Changing an antibody Fv against a bacterial phosphotyrosine protein phosphatase

The target, a bacterial phosphotyrosine protein phosphatase: MFVCSHNRARSPTAAWVFAQLPDTETKSAGLSEYAVNRLTPELIAWAEVVFVMERAQKSKLIKLFGTMAAGKRIVVLGVRDEYECMDPGLISLLEAKSAPWRPPPRTA

The starting Fv, numbered sequentially along each chain: VH: QVQLQQSGPGLVKPSQTLSLTCTVAGGSVSSRNYYWSWIRQPAGKGLEWIGRILNPGYTNYNPSLKSRVTISVDTSKNQFSLRLSSVTAEDTAVYYCARSFALRGRAPNGMDVWGKGTTVTVSS VL: AIRMTQSPSSLSASVGDRVTITCQASQDVFMPLNWYQQKPGKAPKLLIYVAKKLQTGVPSRFSGSGFGTDFTFTISSLQPEDIATYYCQQVFSLPLTFGQGTKLEIK

The predicted pose of the binder on its target:
Amino acid sequence: MFVCSHNRARSPTAAWVFAQLPDTETKSAGLSEYAVNRLTPELIAWAEVVFVMERAQKSKLIKLFGTMAAGKRIVVLGVRDEYECMDPGLISLLEAKSAPWRPPPRTA
Amino acid sequence: QVQLQQSGPGLVKPSQTLSLTCTVAGGSVSSRNYYWSWIRQPAGKGLEWIGRILNPGYTNYNPSLKSRVTISVDTSKNQFSLRLSSVTAEDTAVYYCARSFALRGRAPNGMDVWGKGTTVTVSS
Amino acid sequence: AIRMTQSPSSLSASVGDRVTITCQASQDVFMPLNWYQQKPGKAPKLLIYVAKKLQTGVPSRFSGSGFGTDFTFTISSLQPEDIATYYCQQVFSLPLTFGQGTKLEIK
């Protein structure tokens, strides 16, 4: 599960990066009430891991969803809101930041 | 400038294995920047994605075909191939090979180069 | 698998008309959506990728828009050579899936 503020750039792009992996289901949402797909308790329950783009989003997620969020593994990727959706620079950054949670490439 | 040249038999008997080959001209099948894909289209119907391969041997298959499909690369001949086992009349279609950009800091891609297609009929 | 539904299934228009085709995904695909043109007996040709970007060598009368589940493909002024079947394709998640196609004919 990938979460940013408005669900227009960072979280959809991250979801796409992970959706290319075999046997991996991804969803994305936003914390703003104006988000394209607003984060819900059902989406949190569905997720094995929740990725947020900034530390402040982790704090807001926990504040809004309480114990449901506190019991989840929440990872902060450290990606600022500086890109449009599917920007090559954003894709490269998300690939780099998410590498510990993706299988390594089989060859170069 | 890159071209995809298709070859393989147009007639296959039921229960046999369909084998098609696509030769890359003006580029390299071992380029890590591209997926090499197979797509099929039954007569008068829509397109179905079969699967893709990233050299060296990273593959993704349509779950509807996964147990029957193998996609492979032969770097010495600059080719990639489709094998579809246990064919039935439902596998009768035009088969296309195609190229698209792989995930490596690139914008998500369309299939920008296609082969001309191979008409395959499964008939006893 | 994400189902892609195109509207209309077929369409007749006159040369010079503005033509619009829509594509709807059963789930969010956000932006990784392509449009292809297929002429009878030919392989598909990529026109639009990432919902709105024009492929190199494609005439500027073709355009695309949309985000999320609802996408639009437009021909601003229909030409005789634009007779074809048009397909959308999502490349957001595996398996990659195409719409059922829209057959465009000249009146």

Nothing here has been measured: the structures and the effects on binding are all predictions.

Mutant 1. The variant with glycine in place of heavy-chain Ala107, isoleucine in place of light-chain Asp28 and threonine in place of light-chain Leu96 is predicted to bind more tightly than the starting design. In CDR-H3, Gly107 grazes target Trp16 and Ile91, where alanine grazed Met86 and Ile91. In CDR-L1, the light touch at position 28 moves from target Asn37 to Val36, a plausible partner for isoleucine. Position 96, in CDR-L3, has no lasting contact either way. Light-chain Phe92 picks up target Met86 but loses Ala15 and a backbone hydrogen bond to Gln20, and light-chain Pro32 leaves Trp16. We cannot apportion the gain, and all three changes go into the baseline.

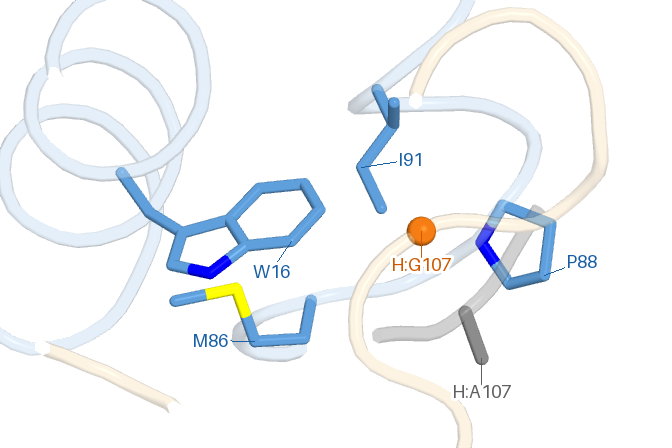
Glycine in place of heavy-chain Ala107 near target Trp16, Met86, Pro88 and Ile91, with the old side chain gray, the new one orange and target residues blue. Dashes in these pictures mark polar contacts in a single prediction; some don't hold up in repeat predictions, and the text doesn't count them.

Mutant 2. With serine in place of heavy-chain Arg52 and methionine in place of heavy-chain Pro108, predicted binding suffers. Arg52 reached from CDR-H2 to hydrogen-bond with target Gln20, which the short serine does not do. Pro108, in CDR-H3, lay against target Trp16 and Met86, whereas methionine only brushes Trp16 and Gln20. Heavy-chain Arg106 also comes close to the like charge of target Arg102. A little new packing elsewhere apparently fails to compensate. Either change could be responsible, and neither is kept.

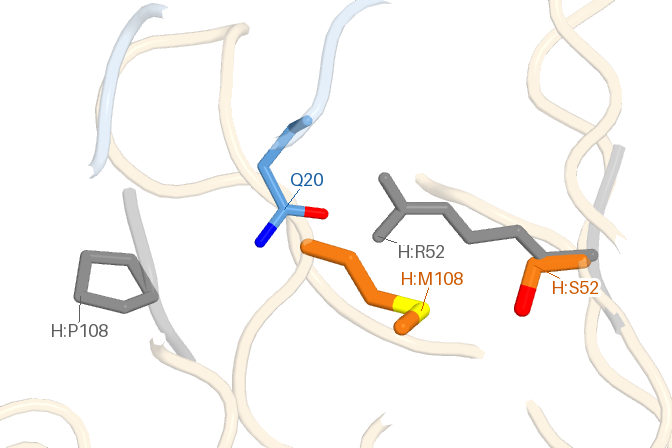
Serine in place of heavy-chain Arg52 and methionine in place of heavy-chain Pro108, with target Gln20 drawn and the old binder superimposed on the new pose.

Mutant 3. With aspartate in place of heavy-chain Leu103, isoleucine in place of light-chain Phe30 and serine in place of light-chain Pro32, the Fv likely ranks far below the baseline. No reliable complex emerges, so we can only consider what is removed. Leu103, in CDR-H3, sat against target Trp16, Val17 and Gln20, a largely nonpolar helical surface where a carboxylate would be costly to bury. In CDR-L1, Phe30 covered target Asn7, Pro12 and Val36, and Pro32 met Met86. Three hydrophobic contact residues change at once, so none can be singled out. The baseline stands.

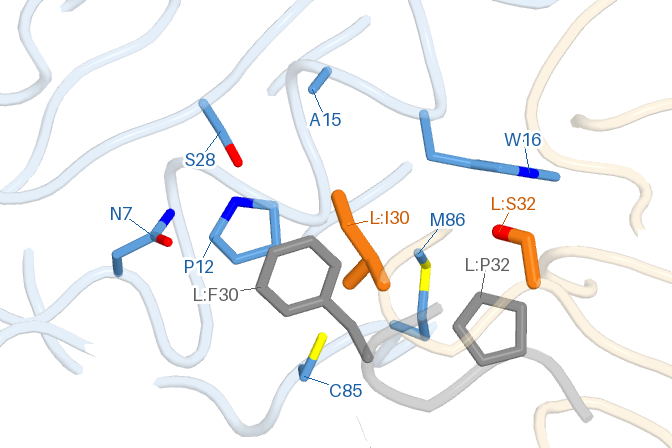
Isoleucine in place of light-chain Phe30 and serine in place of light-chain Pro32, with target Asn7, Pro12, Ala15, Trp16 and Met86 among the residues drawn.

Mutant 4. Modelled binding with tryptophan in place of light-chain Phe30 is improved. The indole keeps the phenyl ring's packing against target Asn7, Pro12 and Val36, and adds hydrogen bonding to both the backbone and the side chain of Asn7. This spot is partly greasy and partly polar, and tryptophan probably suits it by offering a broad aromatic face together with an NH donor. Trp30 joins the baseline.

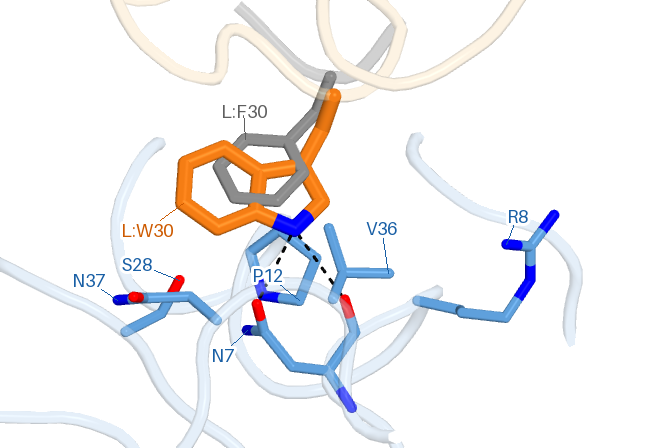
Tryptophan in place of light-chain Phe30, beside target Asn7, Arg8, Pro12, Ser28, Val36 and Asn37.

Mutant 5. Given aspartate in place of light-chain Ile28, the Fv is predicted to underperform the baseline. With Trp30 present, Ile28 rests firmly on target Val36 and Asn37, while the restored aspartate makes only glancing contact with Val36. This isolates one change from the first mutant and suggests that the loop around Val36 prefers a branched hydrocarbon to a short, charged side chain. Ile28 stays.

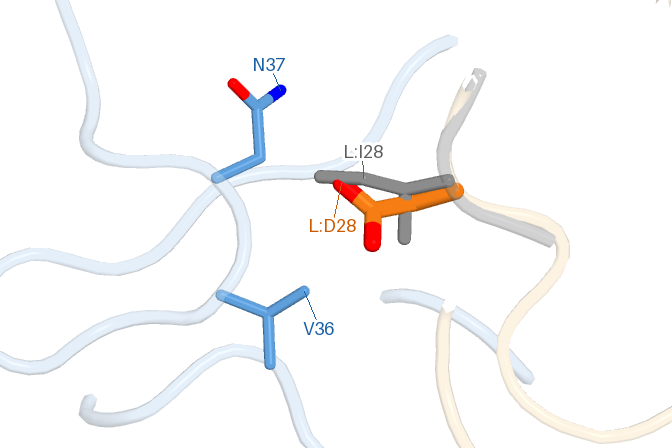
Aspartate in place of light-chain Ile28, next to target Val36 and Asn37.

Mutant 6. Introducing valine in place of heavy-chain Gly107 lowers the predicted affinity. Locally it looks attractive: glycine hardly met target Trp16 and Ile91, valine packs against Pro88, and heavy-chain Arg52 and Tyr58 gain hydrogen bonds to the target backbone. But light-chain Trp30 loses its hydrogen bonding to target Asn7, and light-chain Ile28 comes off Val36. My reading is that bulk in CDR-H3 shifts the Fv at the expense of CDR-L1. Glycine is retained.

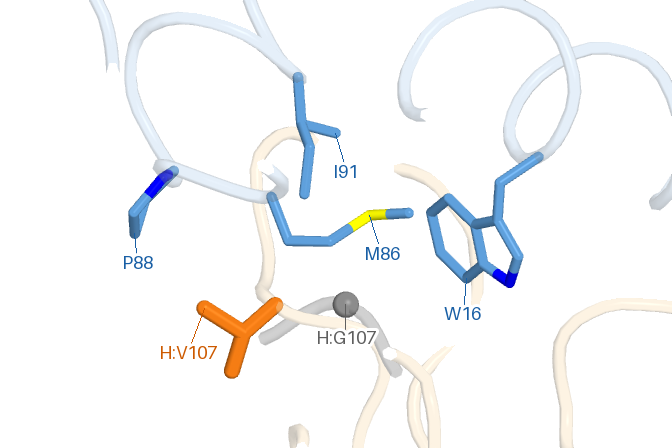
Valine in place of heavy-chain Gly107, among target Trp16, Met86, Pro88 and Ile91.

Mutant 7. The variant with isoleucine in place of light-chain Val29 is expected to bind about as tightly as the baseline. Although it lies between two contact residues of CDR-L1, position 29 does not engage the target with either side chain, so the extra carbon seems to have little to do. Heavy-chain Pro56 gains packing against target Ala108 without evident benefit. The baseline keeps valine.

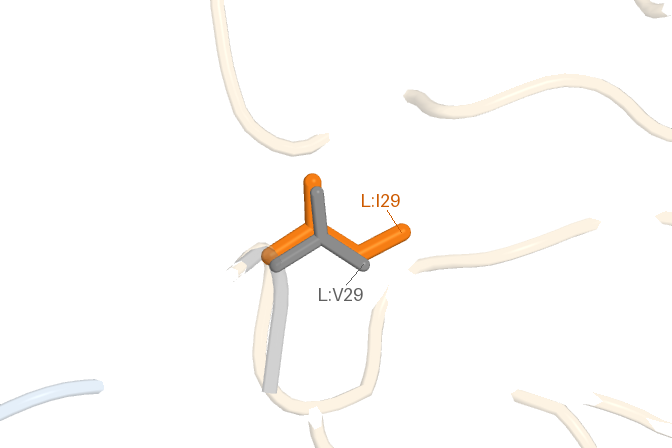
Isoleucine in place of light-chain Val29, with no target residue near enough to be drawn.

Mutant 8. With aspartate in place of heavy-chain Tyr35 and serine in place of heavy-chain Gly107, predicted binding suffers badly. Tyr35, in CDR-H1, just reached target Gln20, and aspartate has no persistent contact. Ser107 gains a hydrogen bond to the backbone of target Met86, but heavy-chain Leu103 loses Glu95 and light-chain Phe92 loses Met86, while a little packing appears elsewhere. These modest shifts do not explain so large a drop; perhaps the tyrosine ring also supports the neighboring loops. Both changes are dropped.

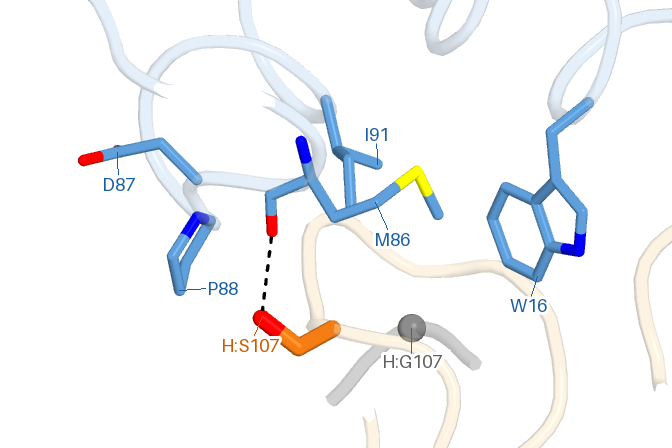
Serine in place of heavy-chain Gly107, near target Trp16, Met86, Asp87, Pro88 and Ile91.

Mutant 9. With glutamine in place of heavy-chain Arg52 and aspartate in place of heavy-chain Tyr58, the Fv likely ranks far below the baseline. The model cannot settle on a convincing complex. In the baseline, Arg52 hydrogen-bonds to target Gln20 and Tyr58 lies against target Pro22 and Arg106. Aromatic rings pack well on proline, and aspartate offers no such surface, though the shorter, uncharged residue at 52 may matter too. CDR-H2 stays as it was.

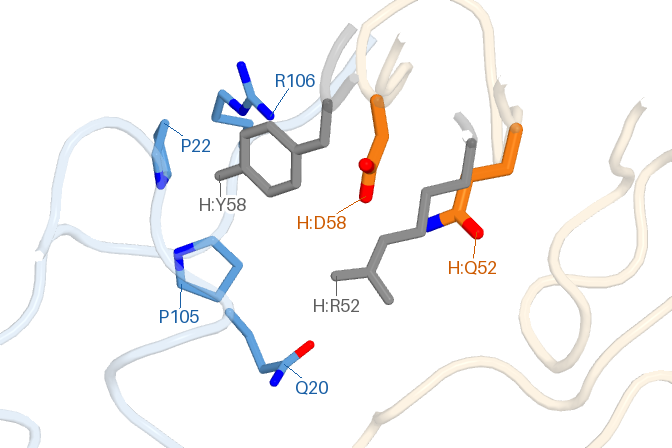
Glutamine in place of heavy-chain Arg52 and aspartate in place of heavy-chain Tyr58, with target Gln20, Pro22, Pro105 and Arg106.

Mutant 10. Computed binding with valine in place of heavy-chain Gly107, aspartate in place of light-chain Ile28 and tyrosine in place of light-chain Trp30 is severely impaired. There is no trustworthy arrangement to inspect. The valine and the aspartate were each unfavorable alone, and now the indole that bonded to target Asn7 and covered Pro12 and Val36 is gone as well. Tyrosine's own share cannot be judged in that company. Nothing is carried forward.

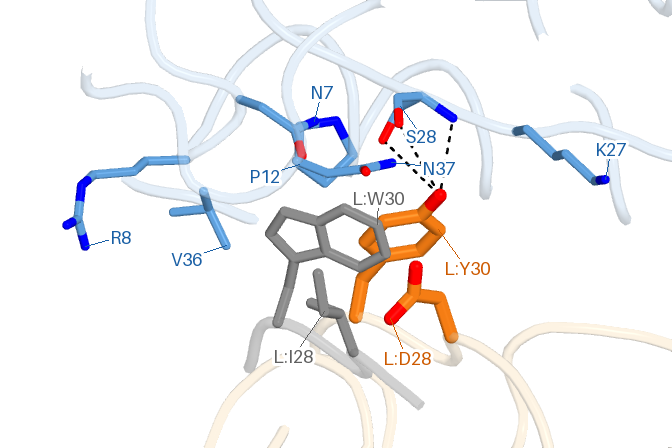
Tyrosine in place of light-chain Trp30 and aspartate in place of light-chain Ile28, with target Asn7, Arg8, Pro12, Val36 and Asn37 among the residues drawn.

Mutant 11. Given tryptophan in place of heavy-chain Gly57 and glutamate in place of light-chain Phe92, the Fv is predicted to underperform the baseline. Gly57, in CDR-H2, had no regular contact, and tryptophan merely skims target Thr107 and Ala108. Phe92 packed from CDR-L3 against target Trp16 and Met86, whereas glutamate keeps only a faint touch on Trp16. Heavy-chain Arg52 also loses its hydrogen bond to target Gln20. I suspect the charge on a hydrophobic patch, but the two changes are not separated. Neither is adopted.

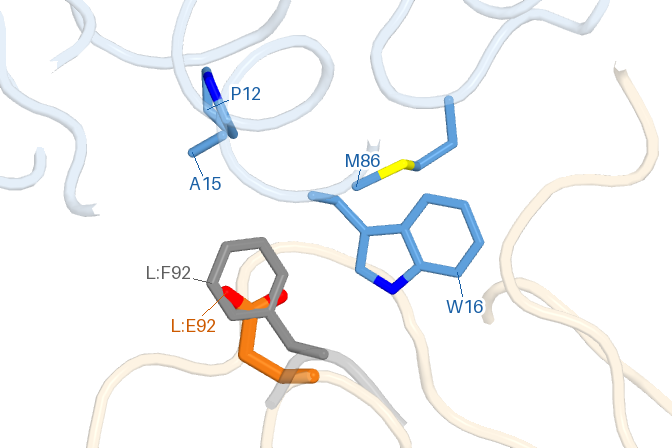
Glutamate in place of light-chain Phe92, near target Pro12, Ala15, Trp16 and Met86.

Mutant 12. Introducing asparagine in place of light-chain Trp30 sharply lowers the predicted affinity. This one change leaves the Fv without a credible docking position. Asparagine can donate hydrogen bonds, but it lacks the reach and surface with which tryptophan spanned target Asn7, Pro12 and Val36. Since phenylalanine supported a complex here, the ring is probably the foundation and the hydrogen bonding a bonus. Trp30 remains.

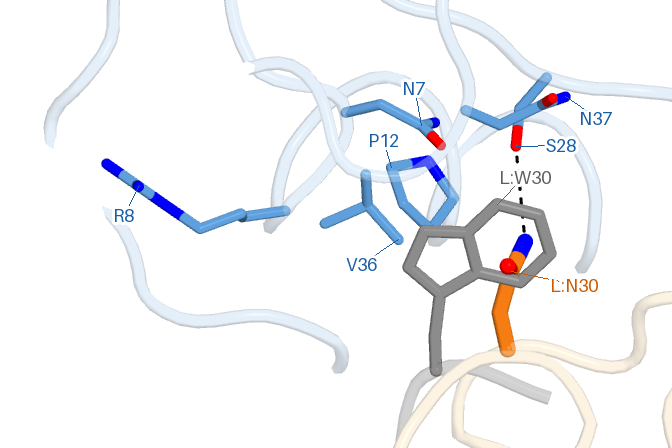
Asparagine in place of light-chain Trp30, beside target Asn7, Arg8, Pro12, Ser28, Val36 and Asn37.

Mutant 13. The variant with phenylalanine in place of heavy-chain Pro56 and glutamate in place of heavy-chain Gly57 is expected to bind about as tightly as the baseline. Phe56 gives up proline's marginal contact with target Thr107 and Ala108, while Glu57 packs against target Arg106 and forms a salt bridge where glycine offered nothing. An ion pair with the target's C-terminal tail, probably exposed and mobile, may be worth little, or the two changes may cancel. The baseline is unchanged.

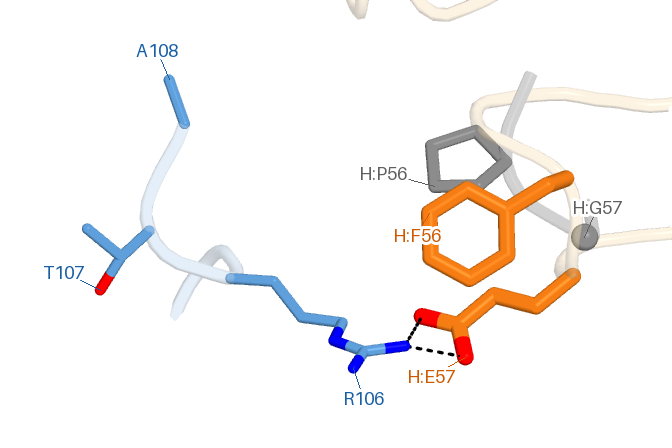
Phenylalanine in place of heavy-chain Pro56 and glutamate in place of heavy-chain Gly57, by target Arg106, Thr107 and Ala108.

Mutant 14. With histidine in place of light-chain Val91 and proline in place of light-chain Ser93, predicted binding improves. Neither new residue holds a contact with the target, and position 91 actually loses its backbone hydrogen bond to Trp16. Between them, however, Phe92 leaves target Met86 and settles against Ala15 and Ala19. The pair may reshape or stiffen CDR-L3 so that the ring sits better on the helix. Heavy-chain Arg52 loses its hydrogen bond to target Gln20, so that bond appears dispensable. Both changes enter the baseline.

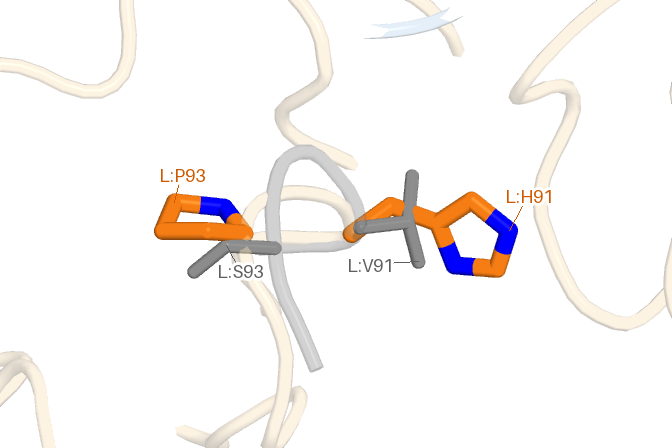
Histidine in place of light-chain Val91 and proline in place of light-chain Ser93, with no target residue near enough to be drawn.

Mutant 15. With phenylalanine in place of heavy-chain Tyr58, arginine in place of heavy-chain Leu103 and alanine in place of heavy-chain Gly107, the Fv likely ranks below the baseline. Phe58 extends the contact with target Pro22 to Gln20 and Leu21, and Ala107 brushes Met86 and Ile91. Arg103, though, keeps none of leucine's packing on target Trp16, Val17, Gln20 and Glu95. Heavy-chain Arg104 and Gly105 take up contact with Glu95, but Arg104 also nears the positively charged target Arg102. Losing the leucine is the likeliest cause, although it is not isolated. The baseline is retained.

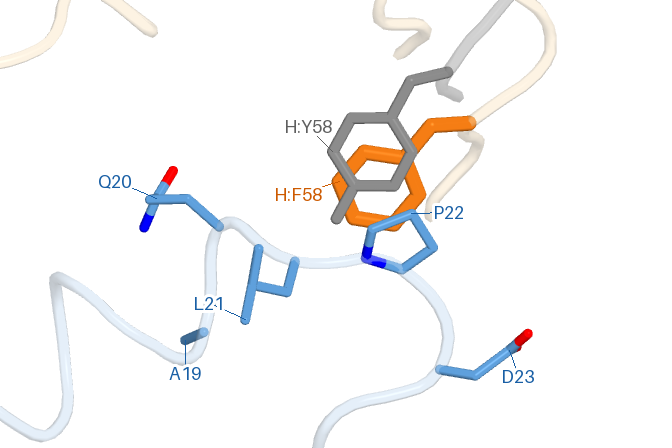
Phenylalanine in place of heavy-chain Tyr58, beside target Ala19, Gln20, Leu21, Pro22 and Asp23.

The best design overall is mutant 14, which carries heavy-chain Gly107 and light-chain Ile28, Trp30, His91, Pro93 and Thr96. It is predicted to bind far better than the start, with moderate confidence in the modelled interface.

Its sequence: VH: QVQLQQSGPGLVKPSQTLSLTCTVAGGSVSSRNYYWSWIRQPAGKGLEWIGRILNPGYTNYNPSLKSRVTISVDTSKNQFSLRLSSVTAEDTAVYYCARSFALRGRGPNGMDVWGKGTTVTVSS VL: AIRMTQSPSSLSASVGDRVTITCQASQIVWMPLNWYQQKPGKAPKLLIYVAKKLQTGVPSRFSGSGFGTDFTFTISSLQPEDIATYYCQQHFPLPTTFGQGTKLEIK

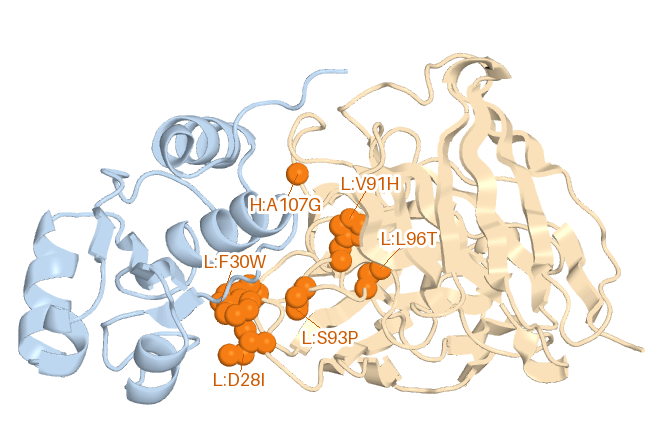
The final complex, with the target pale blue, the Fv pale orange and side chains that differ from the start as orange spheres.

The predictions favor hydrophobic cover for the target helix around Trp16 and for nearby Met86. Heavy-chain Leu103 and Pro108 and light-chain Phe92 supply much of it, with light-chain Pro32 and Val50 also on Met86, and the His91 and Pro93 pair apparently helping to seat Phe92. The clearest preferences are in CDR-L1: tryptophan at 30, giving a ring and a donor for target Pro12 and Asn7, and a nonpolar residue such as isoleucine at 28 for Val36. Around these, heavy-chain Tyr58 puts a ring on target Pro22, heavy-chain Tyr35 hydrogen-bonds to Gln20, light-chain Met31 and Phe67 meet Cys85, and light-chain Lys52 pairs with Glu84.

The predictions also favor keeping heavy-chain 107 small, preferably glycine. They argue against trading the hydrophobic and aromatic contact residues for charged or small polar ones, though much of that evidence comes from combined changes, and they show no net gain from reaching for the target's C-terminal tail.